# Mutating a nanobody against a MerR family regulator

The target is a MerR family transcriptional regulator from Hyphomicrobiales, possibly just one domain of it.

Target sequence: MTQSQALLSPSEAARLLGVSSKALRLYEERGFIKPLRDAAGWRHYGPDQIARLRQVVAFRGLGLSLKQIAGVLNGASEGL

Starting nanobody, numbered sequentially along the chain: EVQLQESGGGLVQAGGSLRLSCAASGRTFSLDNMGWFRQAPGKEREFVAEILLSDGDTYYADSVKGRFTISRDNAKNTVYLQMNSLKPEDTAVYYCAAKEEYDPSIQYWGQGTQVTVSS

All structures and binding outcomes here come from a prediction model rather than from measurement.

## L52→F, D57→R, Y59→V and K99→R

Together, these mutations decrease predicted binding relative to the starting nanobody, which remains the baseline. The variant has no reliable pose, so its contacts are unknown.

In the baseline, binder L52 rests on target P10, D57 forms a salt bridge with target R25, Y59 hydrogen bonds to target E28, and K99 lies against target W42. Arginine at 57 could repel R25, though no single mutation can be blamed.

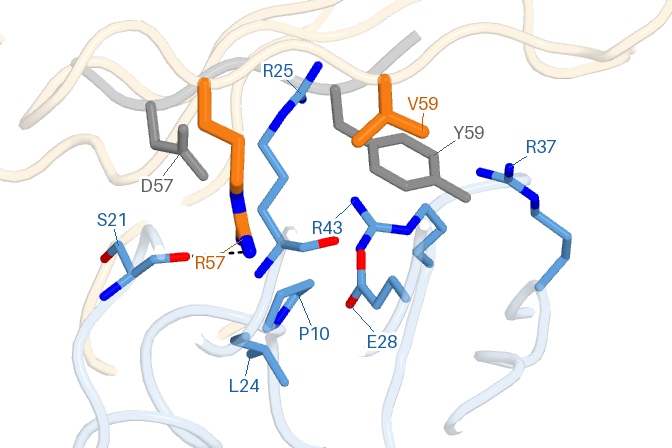
D57→R and Y59→V near target R25, E28 and R43, with old side chains gray, new ones orange and target residues blue. In every panel, a dashed line is a polar contact in that particular model; only those that persist from model to model count as bonds in the text.

## N33→R, T58→S, Y59→W and Y102→R

For this set, the predicted verdict is favorable, and all four mutations enter the baseline.

In CDR1, N33 contacts only target W42, while the longer arginine also reaches P10 and hydrogen bonds to the backbone of R43. In CDR2, S58 keeps a backbone hydrogen bond to target R25, and W59 preserves the bond to target E28 while lying against R25 and R43. Position 102 has no lasting contact either way, and binder K99 gains a salt bridge with target D38. The extra reach at 33 is a plausible contributor.

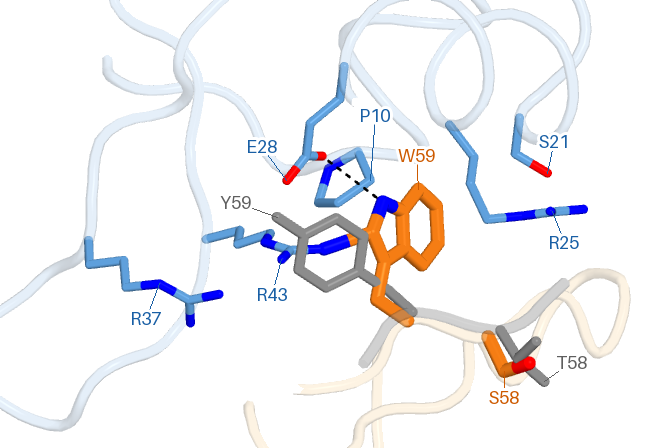
Y59→W and T58→S beside target R25, E28 and R43.

## D57→Y, S58→A, W59→Y and K99→R

By the model's reckoning, this variant binds far more weakly than the baseline, and it is dropped.

No dependable pose emerges. The mutations alter the binder's CDR2 stretch along target R25, removing the charge of D57, and also change K99, the salt-bridge partner of target D38. Which change matters is unresolved.

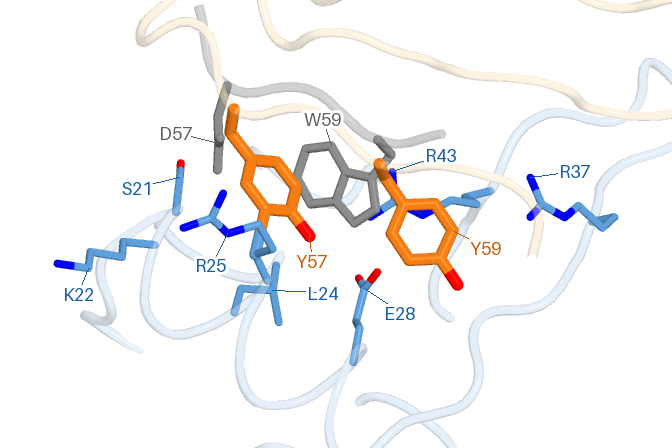
W59→Y and D57→Y near target K22, R25 and E28.

## S58→Y and K99→M

Predicted binding increases with this pair, which joins the baseline.

Binder Y58 keeps the backbone bond to target R25 and adds packing and further hydrogen bonding there. In CDR3, M99 gives up the salt bridge to target D38 but stays against W42, and binder Q107 now hydrogen bonds to D38. Methionine's uncharged, flexible chain may suit the tryptophan ring, though either mutation could explain the gain.

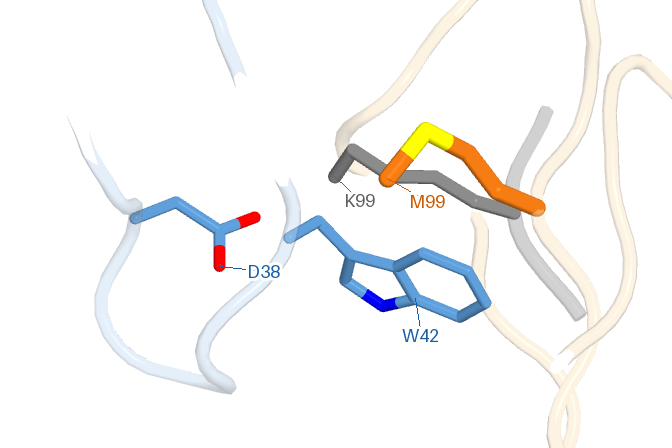
K99→M beside target D38 and W42.

## D32→S, L52→I, Y58→F and E101→A

The computed verdict on these four is strongly unfavorable, so the baseline stands.

Binder position 52 shifts from target P10 to S11, and F58, lacking a hydroxyl, loses the extra hydrogen bond to target R25. Binder positions 32 and 101 lose faint contacts with target S9, S11 and R15. Binder D57 also lets go of target K22 and takes over D55's bond to S21, suggesting that CDR2 sits less well.

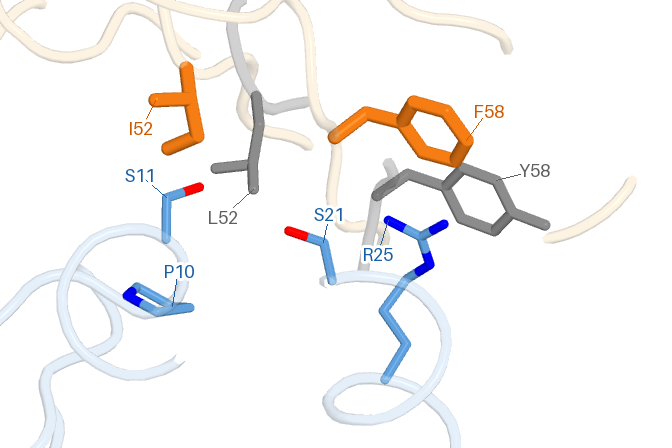
Y58→F and L52→I near target P10, S11 and R25.

## D57→V

The model rates D57→V a stronger binder than the baseline, and it is carried forward.

Valine sacrifices the salt bridge with target R25 and the hydrogen bond to the K22 backbone, yet still nestles against S21 and K22. Because this mutation comes alone, it shows that the salt bridge is dispensable here. A small nonpolar group may simply cost less to bury against this helix than a carboxylate, which must shed water.

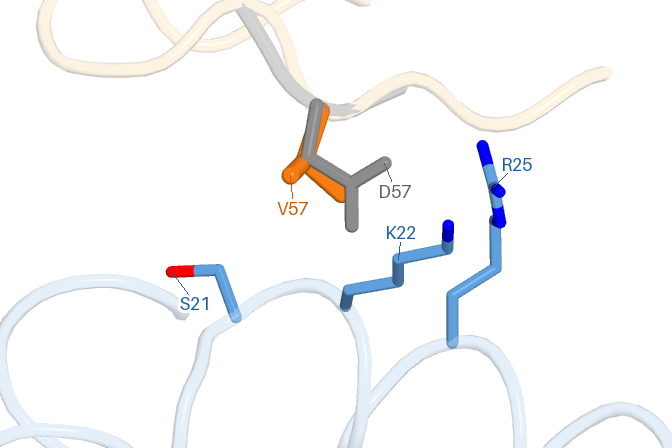
D57→V beside target S21, K22 and R25.

## S54→T and Y58→S

Predicted binding is essentially unchanged by this pair, and the baseline stays.

Binder position 54 only grazes target S11 as either residue. S58 loses tyrosine's extra contacts with target R25 but retains the backbone hydrogen bond. Unless the two mutations offset each other, the ring adds little.

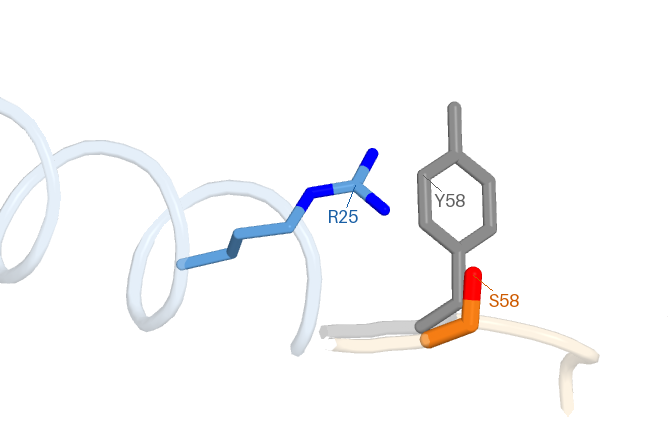
Y58→S next to target R25.

## Y58→S and E100→R

Here the predicted verdict is favorable, and both mutations pass into the baseline.

Binder S58 again holds target R25 through the backbone alone, and position 100 has no persistent contact before or after. Elsewhere, binder D32 gains a hydrogen bond to target S9, R33 settles against S9, and E101 forms a salt bridge with target R15. Since Y58→S looked neutral in the previous pairing, E100→R is the likelier cause, perhaps by repositioning CDR3, but it is not tested alone.

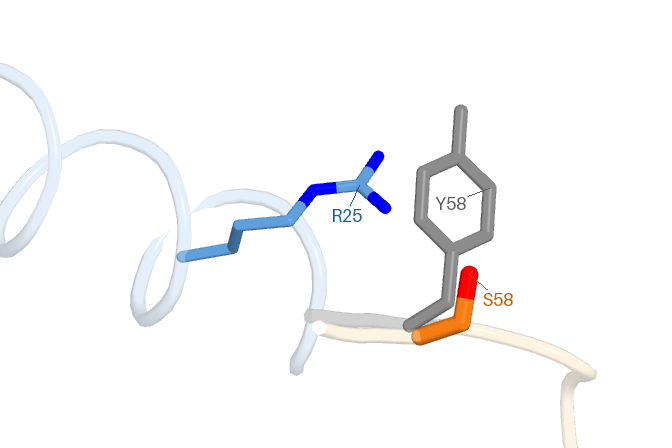
Y58→S alongside target R25.

## R33→K and S54→R

In the model's estimate, this variant is a much weaker binder, and it is set aside.

Binder K33 keeps target W42 but loses S9, P10 and the bond to the R43 backbone. R54 gives up serine's faint touch on target S11. Binder D32 and L52 also release target S9 and P10, so the grip on that patch seems to loosen as a whole.

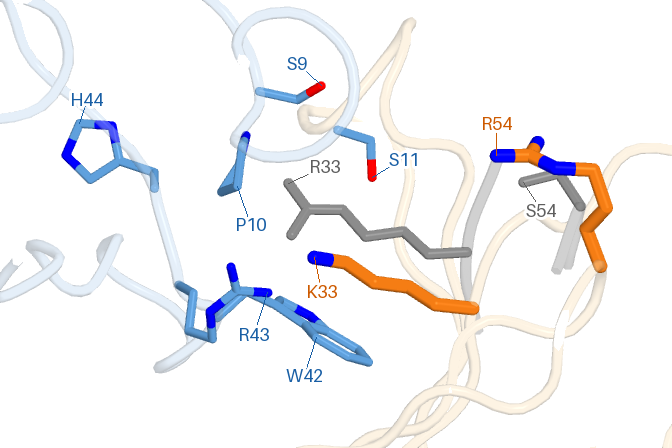
R33→K and S54→R near target S9, P10, S11 and W42.

## G35→A, D55→G, S58→V and P104→T

Computed binding falls sharply with these mutations, leaving the baseline in place.

Binder A35 and T104 make fuller contact with target W42 and H44, respectively. However, G55 loses the hydrogen bond to target S21, V58 loses the backbone bond to R25, and binder D32 and R33 slip off target S9. Those losses apparently outweigh the added packing.

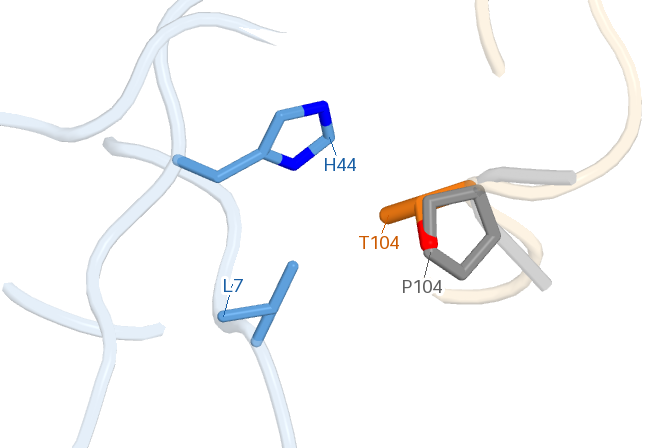
P104→T near target L7 and H44.

## R33→K

For R33→K alone, the predicted verdict is strongly unfavorable, so arginine stays.

Lysine keeps the positive charge, the contact with target W42 and even the bond to the R43 backbone, but it no longer reaches S9 and P10. That points to shape: arginine's broad, flat guanidinium group can probably span a surface that lysine's small tip cannot.

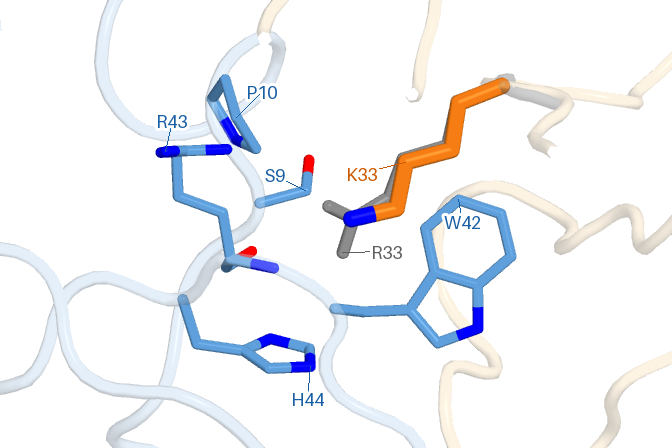
R33→K among target S9, P10, W42 and R43.

## G35→V

The model makes G35→V a far weaker binder than the baseline, and glycine is retained.

Valine presses on target W42, which glycine only brushes. Meanwhile binder E50 loses W42, framework residues F37 and F47 lose target A40 and G41, respectively, and binder R33 ends up near the like charge of target R43. The added bulk probably takes up room that the tryptophan needs.

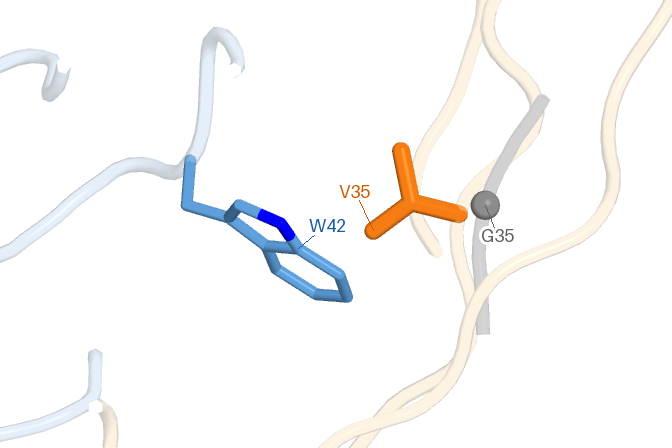
G35→V against target W42.

## R33→T and W59→Y

Predicted binding drops steeply for this pair, and neither mutation is kept.

The model cannot place the variant with confidence. Threonine is probably too short to span target S9, P10 and W42 as binder R33 does, and tyrosine offers less surface than W59, which covers target P10, R25 and R43.

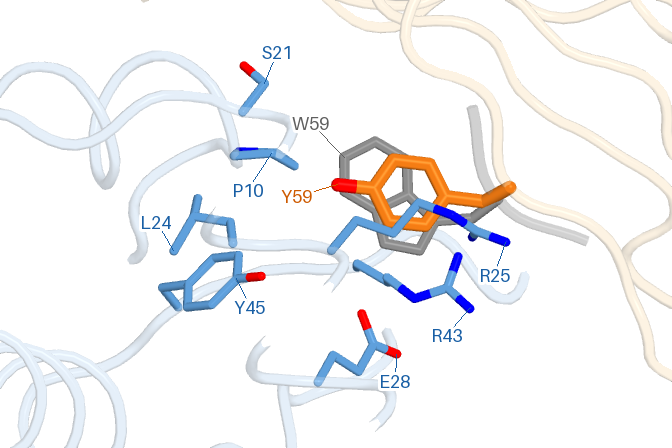
W59→Y near target P10, R25, E28 and R43.

## R33→K, D55→N, P104→L and Q107→I

The modelled verdict on this set is heavily unfavorable, and the baseline holds.

Without a trustworthy pose, only the old contacts offer clues. R33→K is already costly alone, and isoleucine cannot reproduce the side-chain hydrogen bonding available to binder Q107, which bonds to target D38 and W42. The effects of changing D55, by target S21, and P104, by target H44, cannot be separated out.

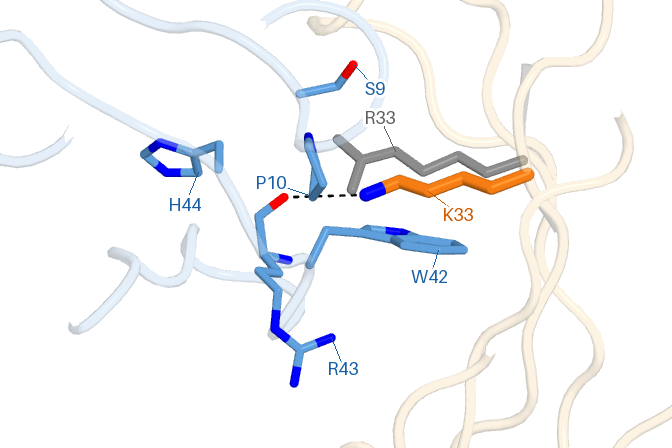
R33→K near target S9, P10 and W42.

## R33→F and E50→Y

By the model's account, this variant binds far more weakly, and it is discarded.

Its pose is uncertain. Both original binder residues flank target W42 while making polar contacts with R43, R33 through a hydrogen bond to its backbone and E50 through a salt bridge. The aromatic replacements remove both charges and may crowd the site.

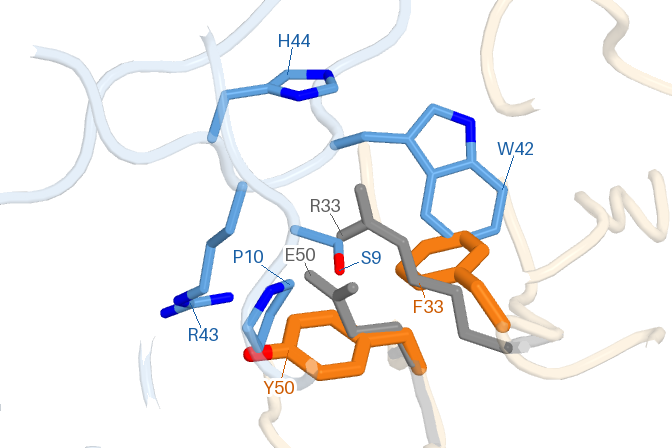
R33→F and E50→Y near target W42 and R43, with the variant laid onto the earlier design's pose.

## R33→K and D55→L

Expected binding decreases greatly with this pair, so the baseline is unchanged.

No convincing pose is found. On top of the cost of lysine at binder position 33, leucine's side chain cannot hydrogen bond to target S21 as D55 does, which may compound the loss.

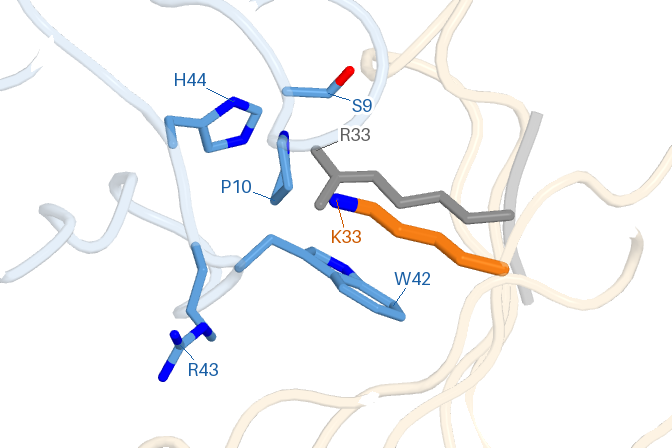
R33→K beside target P10, W42 and R43.

## What this target wants from a binder

The best design is the baseline reached with Y58→S and E100→R. It carries N33→R, D57→V, T58→S, Y59→W, K99→M, E100→R and Y102→R, has a confidently modelled interface, and is predicted to bind far better than the start.

Final sequence: EVQLQESGGGLVQAGGSLRLSCAASGRTFSLDRMGWFRQAPGKEREFVAEILLSDGVSWYADSVKGRFTISRDNAKNTVYLQMNSLKPEDTAVYYCAAMRERDPSIQYWGQGTQVTVSS

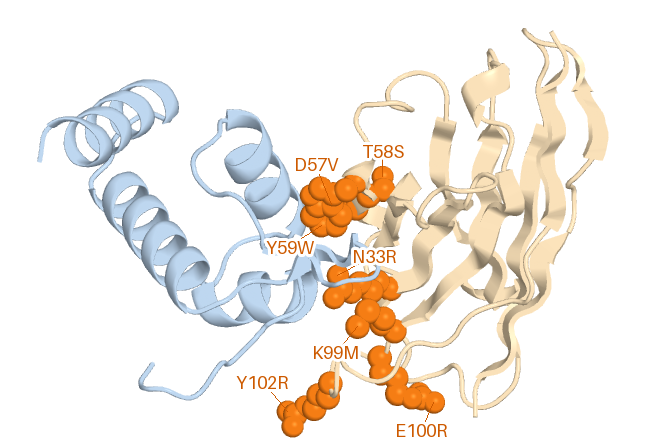
The final complex, with the target pale blue, the binder pale orange and side chains that differ from the start as orange spheres.

The predictions favor a roomy cradle for target W42, built from binder R33, F37, E50, A97, M99 and Q107, with glycine at 35 leaving space. Position 33 wants arginine, which also reaches target S9, P10 and the R43 backbone.

Along the target helix from S21 to E28, they favor a hydrogen-bonding aspartate at binder position 55, a small nonpolar valine at 57, and a large aromatic that can bond to E28 at 59. At 58, serine or tyrosine serves, and the backbone bond to R25 seems to matter more than side-chain size. The best design also pairs binder E50 with target R43, E101 with R15, and D32 with S9 and S11.

The clearest things to avoid are replacing R33, even with lysine, and adding bulk at 35. Losing the bond to target S21 also looks risky, though that evidence comes only from combined mutations.